Single substitutions in a minibinder against an IS200/IS605 family transposase

The target was a bacterial IS200/IS605 family transposase: MKNDFVLKGRSVSDLKVHLVLTTKYRRKAFTGEMLRRLHVILEELLVKWDCKLVEFNGEEDHIHCLFQYHPDLELSKLINNLKSVSSRKLRQEFSEHLAEIYWKDVFWNGSYFVASCGGVTISTLRKYIENQNSPEE

The starting design was a 69-residue minibinder: NISVNYNYVMLFFKERGLKITYEELKKGVIRIMVYAQSKKEEDPGMSMEELLLESMLEVFEEVKKEKAQ

Here is the predicted structure of the unmutated complex.
Amino acid sequence: MKNDFVLKGRSVSDLKVHLVLTTKYRRKAFTGEMLRRLHVILEELLVKWDCKLVEFNGEEDHIHCLFQYHPDLELSKLINNLKSVSSRKLRQEFSEHLAEIYWKDVFWNGSYFVASCGGVTISTLRKYIENQNSPEE
Amino acid sequence: NISVNYNYVMLFFKERGLKITYEELKKGVIRIMVYAQSKKEEDPGMSMEELLLESMLEVFEEVKKEKAQ
Repeated sequence: MKNDFVLKGRSVSDLKVHLVLTTKYRRKAFTGEMLRRLHVILEELLVKWDCKLVEFNGEEDHIHCLFQYHPDLELSKLINNLKSVSSRKLRQEFSEHLAEIYWKDVFWNGSYFVASCGGVTISTLRKYIENQNSPEE
Repeated sequence: NISVNYNYVMLFFKERGLKITYEELKKGVIRIMVYAQSKKEEDPGMSMEELLLESMLEVFEEVKKEKAQ
């Protein structure tokens, strides 16, 4: 599939990052239902920020997602909004389950990590890695 | 907060003799970020360089073992 550009007014963007969010204390808080719901929440939030969710995956104690954003966006503000809104919604909608795991109104680790390709596309990096394969393999 | 460069991780593994696919690199980078977040929560005073190095070394060994199977 051809990569799409995220458009916001006067600019065209092909910037992508992987975001990893872990649960507070790495508790195994996620059910399959919670992950499906979180996927929708993040997708809708990213659209409101004129961004695009490209990939979403989760485990019991973390999620990782790939999203496109634009250069005018302060990424930290976006990510903090994603964490804040998703925490509130998940705690509201899955309160009985989460009350067994957390004693306070917490959900995410206070820190987050992002990963990027440093100015190259993920497609370019993939091709570079695959072309580095030894002929004798 | 914390930014990890895919190219840096790829070179870290390559310099140590580990040949991986893009999908293996992606899974490894995600693990690195998960481990580093956990380490920072357990020891908030640990430097970013230490967090990332320890996480990369741990993930390197895990990926190496997985590929050997």

The site spanned the target's strands around His18 and Tyr112 to Ser116, the loop from Lys24 to Arg26, and a helical stretch from Ile122 to Asn133. The binder's N-terminal strand paired with target Val114 and Ser116, and its three helices met the surrounding surface. All structures and outcomes were computed, and none was tested by experiment. Each variant was compared with the baseline, the best design up to that point.

The substitution p.Ile2Trp enlarged a binder strand residue that rested on target Phe113 and paired its backbone with Val114. The variant was predicted to perform on par with the baseline and was not retained. Tryptophan kept those contacts, although binder Asn1 lost a hydrogen bond to the backbone of target Tyr112. The extra bulk apparently added nothing.

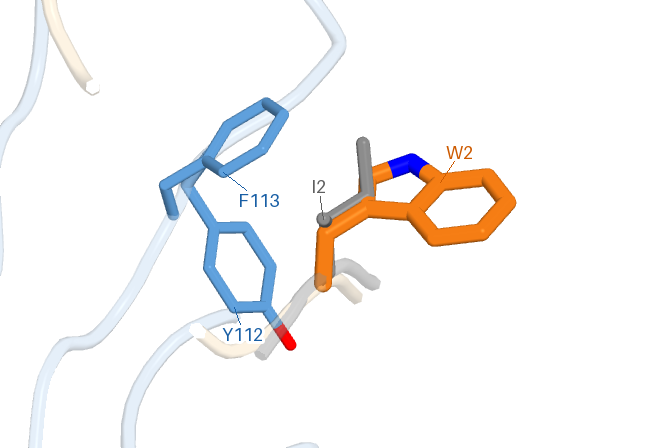
The p.Ile2Trp substitution, with the old side chain in gray, the new one in orange, and target Tyr112 and Phe113 in blue. In every panel, a dashed line is a polar contact in that particular model; the description keeps to bonds found in a majority of the models.

In a binder loop, p.Lys19Asn replaced a lysine that only grazed target Gln132 and Asn133. Predicted binding stayed put, as did the baseline. Asparagine made no lasting target contact, and binder Tyr6 stopped packing against target His18. The lysine's charge probably contributed little.

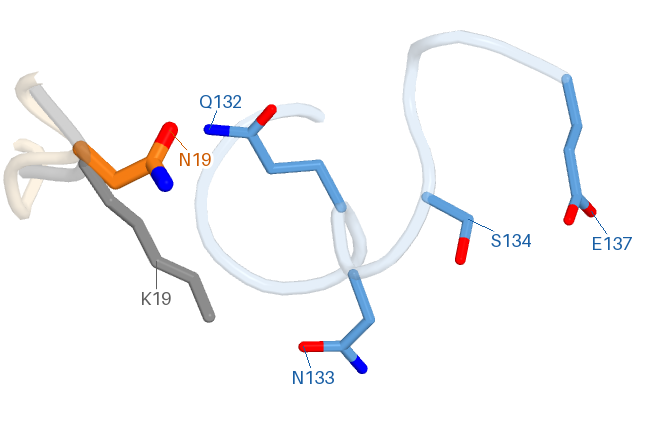
The p.Lys19Asn substitution beside target Gln132, Asn133, Ser134 and Glu137.

In the binder's second helix, p.Ala36Ile replaced an alanine that lay against target Phe113. The variant showed poorer predicted binding and was dropped. It could not be placed reliably on the target, so its contacts were unknown, but a branched side chain may have been too large for the space.

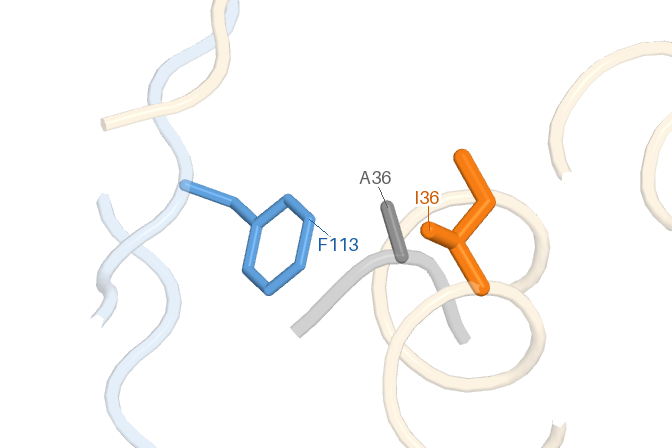
The p.Ala36Ile substitution beside target Phe113.

The substitution p.Met48Leu altered a third-helix binder residue that also touched target Phe113. The result was no appreciable change in computed binding, and methionine stayed. Leucine only brushed the ring, while binder Asn7 and Ser38 lost contacts with target Cys117 and Arg26, respectively. Close packing from position 48 seemed dispensable.

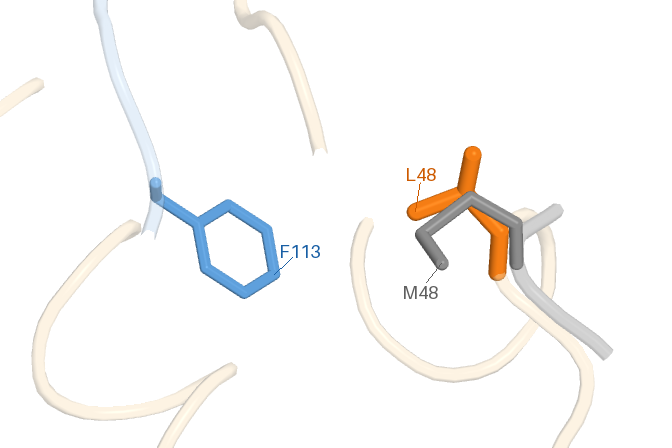
The p.Met48Leu substitution beside target Phe113.

In the binder's second helix, p.Leu25Arg replaced a leucine in marginal contact with target Leu125 and Ile129. Predicted binding was worse than that of the baseline, and leucine was kept. No dependable bound arrangement emerged. A long, charged side chain may have suited neither this nonpolar patch nor the binder's own packing.

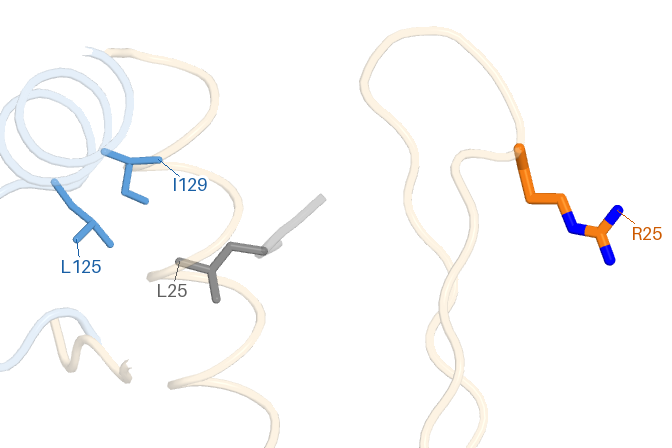
The p.Leu25Arg variant laid onto the baseline's pose, with target Leu125 and Ile129.

The substitution p.Tyr6Gln fell in the binder's first helix. Tyrosine hydrogen-bonded to target His18, paired its backbone with Ser116, and lay against His18, Ala115, Ser116, Cys117 and Leu125. The variant was predicted to perform worse than the baseline and was set aside. Its position on the target was uncertain, but a polar amide was plausibly a poor match for this partly hydrophobic surface.

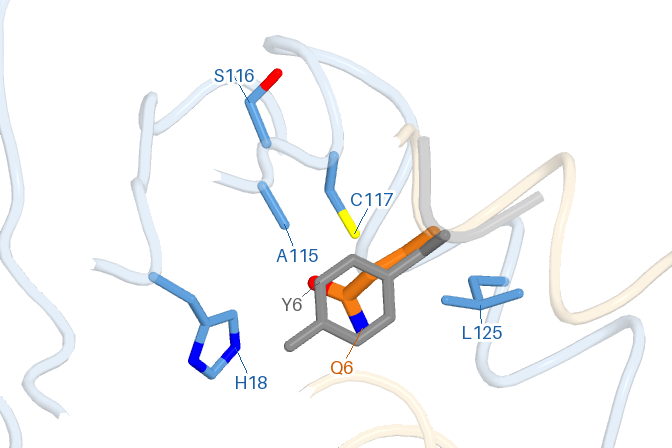
The p.Tyr6Gln substitution among target His18, Ala115, Ser116, Cys117 and Leu125.

In the binder's strand, p.Asn5Val replaced a residue that only skimmed target Ser116, Cys117 and Gly118. Modelled binding went down, so asparagine remained. The variant had no well-defined placement, and the faint contacts of the original residue did not explain the loss.

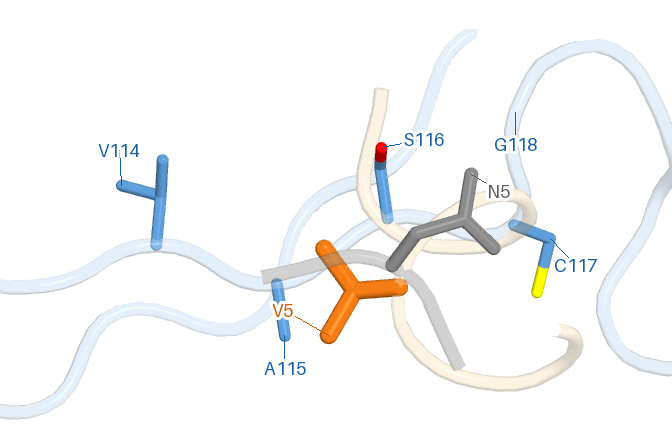
The p.Asn5Val variant laid onto the baseline's pose, with target Val114 through Gly118.

The substitution p.Ile2Gly removed the side chain that touched target Phe113 from the binder strand residue paired with target Val114. The variant showed far better predicted binding and became the baseline. Gly2 formed backbone hydrogen bonds with target Tyr112 as well as Val114. Elsewhere, binder Gln37 gained packing against target Val20, binder Tyr6 lost packing against target His18, and binder Glu23 lost its salt bridge to target Arg26. Glycine's flexibility probably allowed longer strand pairing than either isoleucine or tryptophan did.

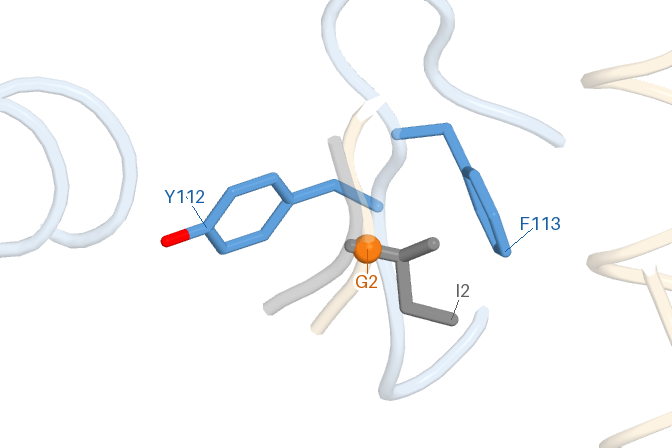
The p.Ile2Gly substitution beside target Tyr112 and Phe113.

Further along that strand, p.Val4Pro replaced a valine that paired its backbone with target Val114 and Ser116 and rested on Ala115. The prediction was a far worse binder, and valine was kept. Proline made only glancing contact with target Phe113 through Ser116, and a new hydrogen bond from binder Ser3 to the target Val114 backbone did not compensate. Proline lacks an amide hydrogen and fits strands poorly, which likely broke the pairing.

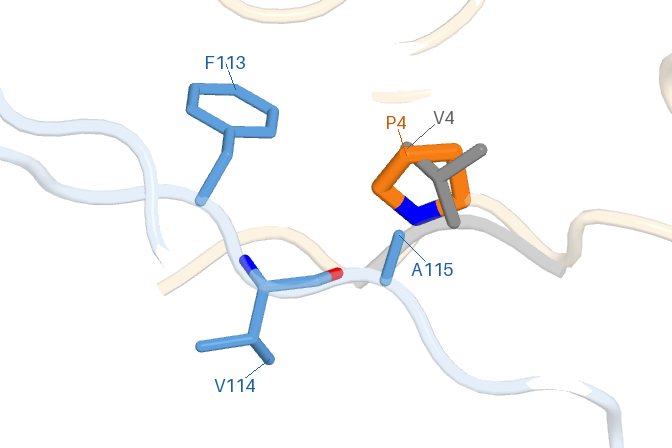
The p.Val4Pro substitution beside target Phe113, Val114 and Ala115.

In the binder's first helix, p.Met10Tyr replaced a methionine lying against target Tyr128 and Ile129. Computed binding was better than that of the baseline, and the substitution was carried forward with Gly2. Tyrosine touched the same residues, while binder Lys14 went from packing against target Gln132 to hydrogen-bonding with it. A broad, rigid ring may have covered this face of the target helix more effectively.

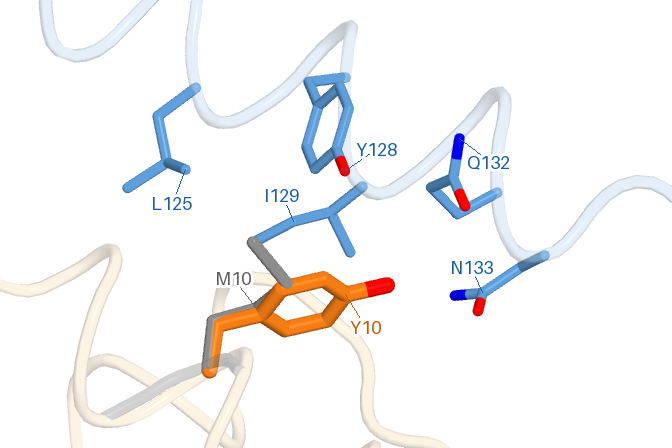
The p.Met10Tyr substitution with target Leu125, Tyr128, Ile129, Gln132 and Asn133.

In the binder's second helix, p.Glu41Ser shortened a residue that formed a salt bridge with target Lys24, lay against Tyr25 and hydrogen-bonded to its backbone. The variant was predicted to perform far worse than the baseline and was dropped. Serine bonded to target Asn109 instead. Binder Ser38 gained a hydrogen bond to target Arg26, and binder Asn7 lost its bond to target Cys117. Serine presumably lacked the reach and charge to hold the target's Lys24 loop.

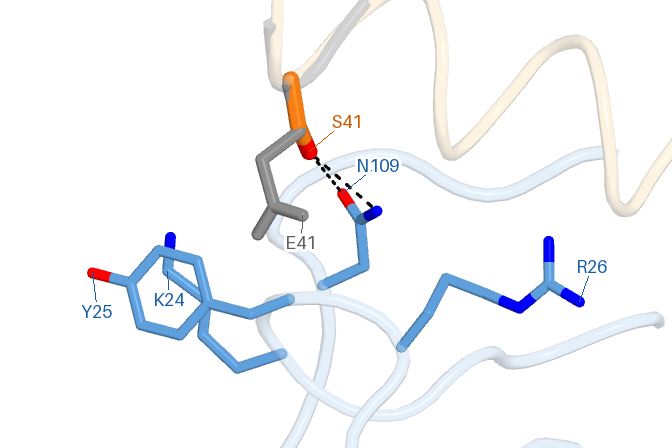
The p.Glu41Ser substitution with target Lys24, Tyr25, Arg26 and Asn109.

The substitution p.Ile20Val trimmed a binder loop residue whose backbone hydrogen-bonded to target Asn133. Predicted binding held level, and the baseline stood. Valine kept the bond, consistent with an interaction that depended little on the side chain.

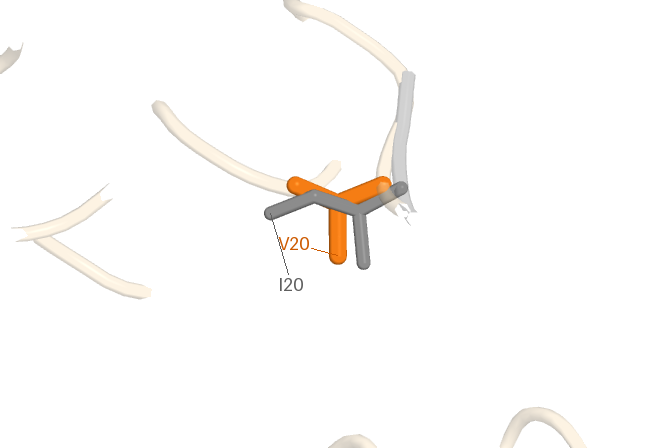
The p.Ile20Val substitution, with no target residue near enough to be drawn.

In the binder's third helix, p.Leu52Phe replaced a leucine that touched target Phe113. The variant showed poorer modelled binding and was not kept. Phenylalanine made no consistent target contact, perhaps because its ring could not fit where leucine had sat.

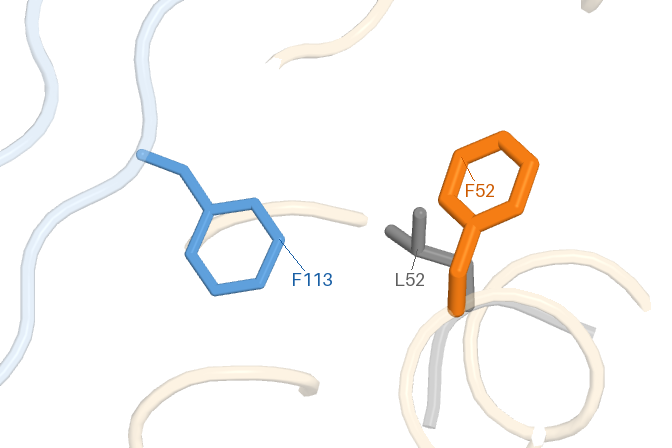
The p.Leu52Phe substitution beside target Phe113.

In the binder's second helix, p.Tyr22Val replaced a ring that spanned target Ile122, Leu125, Arg126 and Ile129. The computed result was a far worse binder, so tyrosine stayed. Valine reached only Arg126 and Ile129. Binder Lys26 also lost its packing against target His18 and its salt bridge to Glu55, and binder Asn7 lost its bond to target Cys117. The large ring probably both covered the target helix and steadied neighbouring contacts.

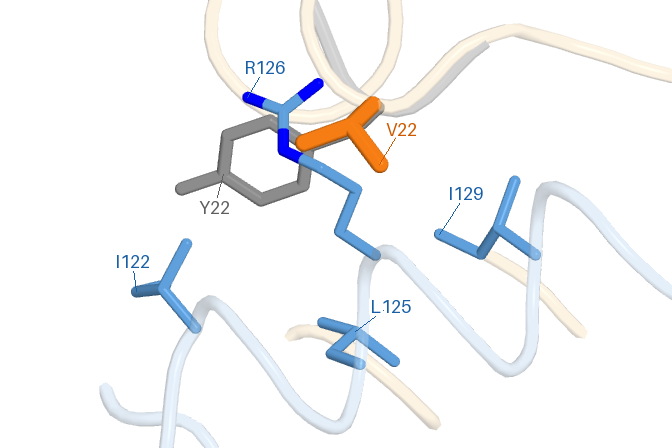
The p.Tyr22Val substitution with target Ile122, Leu125, Arg126 and Ile129.

The substitution p.Glu41Pro replaced the binder glutamate that engaged target Lys24 and Tyr25. Predicted binding was far worse than that of the baseline, and glutamate was retained. Proline merely grazed target Ser111. Binder Ser38 gained a hydrogen bond to target Arg26, but binder Val34 and Asn7 lost contacts with target Arg26 and Cys117, respectively. As with serine, losing the glutamate's loop contacts was the likely cause, and proline may also have strained the helix.

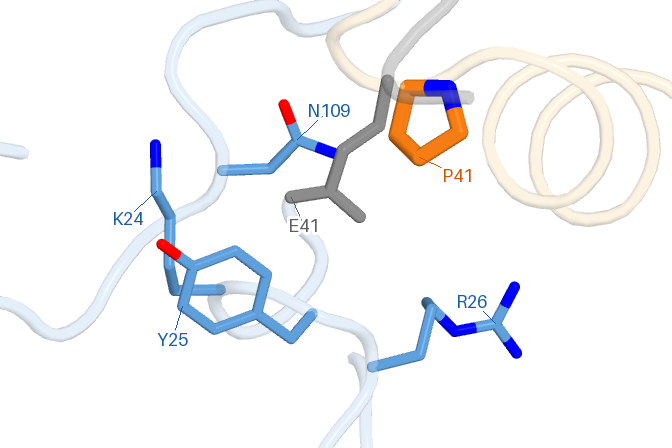
The p.Glu41Pro substitution with target Lys24, Tyr25, Arg26 and Asn109.

In the binder's second helix, p.Gln37Ala shortened a glutamine that hydrogen-bonded to the backbones of target Val20 and Thr22 and to the Thr22 side chain. It also touched target Val20, Thr22, Tyr112 and Phe113, and its backbone bonded to Asn109. The variant was predicted to perform better than the baseline and replaced it. Alanine kept only the Asn109 bond and the Phe113 contact, while binder Glu41 gained packing against target Asn109. The contacts did not readily explain the gain, though alanine favors helices and avoids the cost of burying a polar amide.

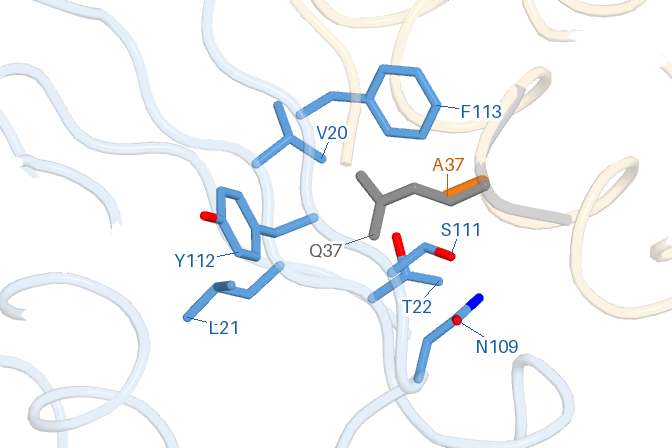
The p.Gln37Ala substitution with target Val20 through Thr22, Asn109, and Ser111 through Phe113.

In the same helix, p.Glu23Asp shortened a binder glutamate that, in this baseline, again formed a salt bridge with target Arg26. Modelled binding stayed about the same, and the substitution was not adopted. Aspartate preserved the bridge, suggesting that either length of acidic side chain served.

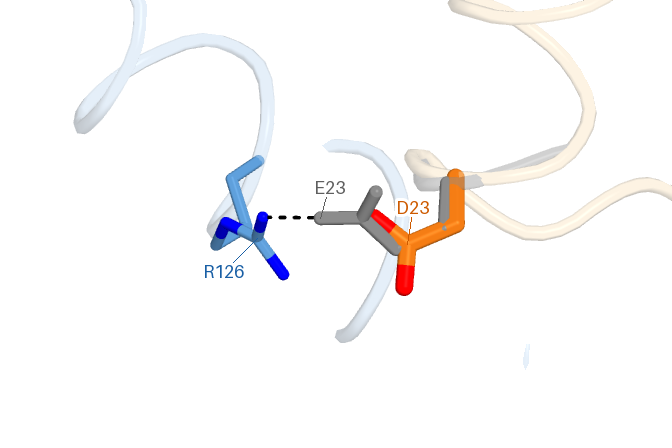
The p.Glu23Asp substitution beside target Arg126.

The substitution p.Tyr6Met replaced the binder tyrosine that hydrogen-bonded to target His18, paired its backbone with Ser116, and touched Ala115, Ser116, Cys117 and Leu125. The variant showed better predicted binding and became the baseline. Methionine kept the backbone pairing and lay against Ser116 and Cys117. Binder Lys40 gained contact with target Ser111, and binder Asn7 lost its bond to target Cys117. Since glutamine had fared worse in an earlier baseline, nonpolar character may have mattered more here than the bond to His18.

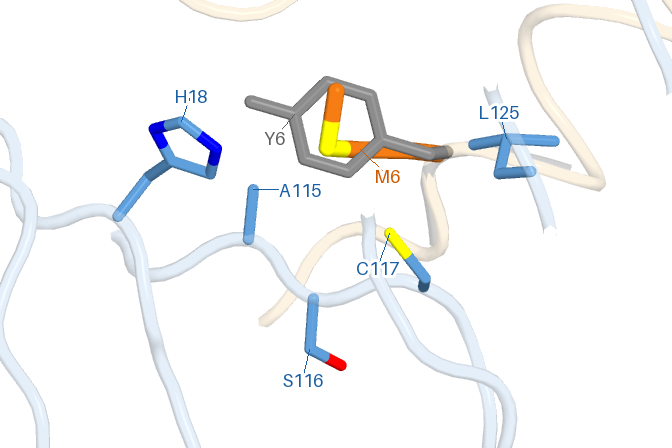
The p.Tyr6Met substitution among target His18, Ala115, Ser116, Cys117 and Leu125.

The best design overall combined p.Ile2Gly, p.Tyr6Met, p.Met10Tyr and p.Gln37Ala. It was predicted to bind far better than the starting design, with a confidently modelled interface. Its sequence was: NGSVNMNYVYLFFKERGLKITYEELKKGVIRIMVYAASKKEEDPGMSMEELLLESMLEVFEEVKKEKAQ

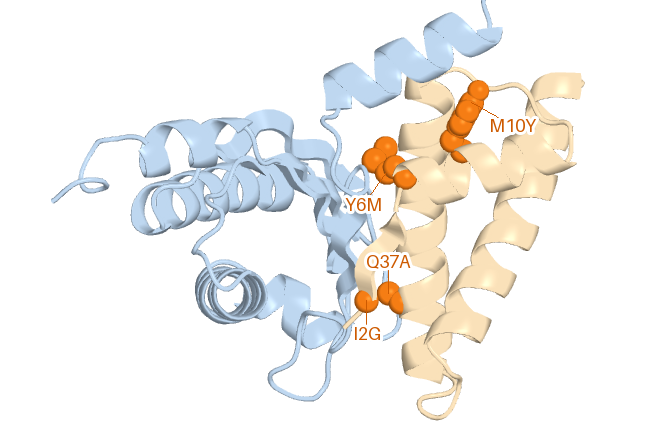
The final complex, with the target in pale blue, the binder in pale orange, and side chains that differ from the start as orange spheres.

Overall, the predictions favored a binder strand paired with target Tyr112, Val114 and Ser116, with glycine at binder position 2, valine at 4 and asparagine at 5, followed by nonpolar methionine at 6. They favored tyrosines at binder positions 10 and 22 to cover the target helix around Ile129, and glutamate at 41 to reach target Lys24 and Tyr25. Around target Phe113, they preferred small alanines at binder positions 36 and 37 and leucine at 52. Binder positions 19, 20, 23 and 48 tolerated the substitutions tried. The changes predicted to weaken binding, and so to be avoided, were proline at 4, valine at 5, glutamine at 6, a small side chain at 22, arginine at 25, extra bulk at 36 or 52, and loss of the long acidic side chain at 41.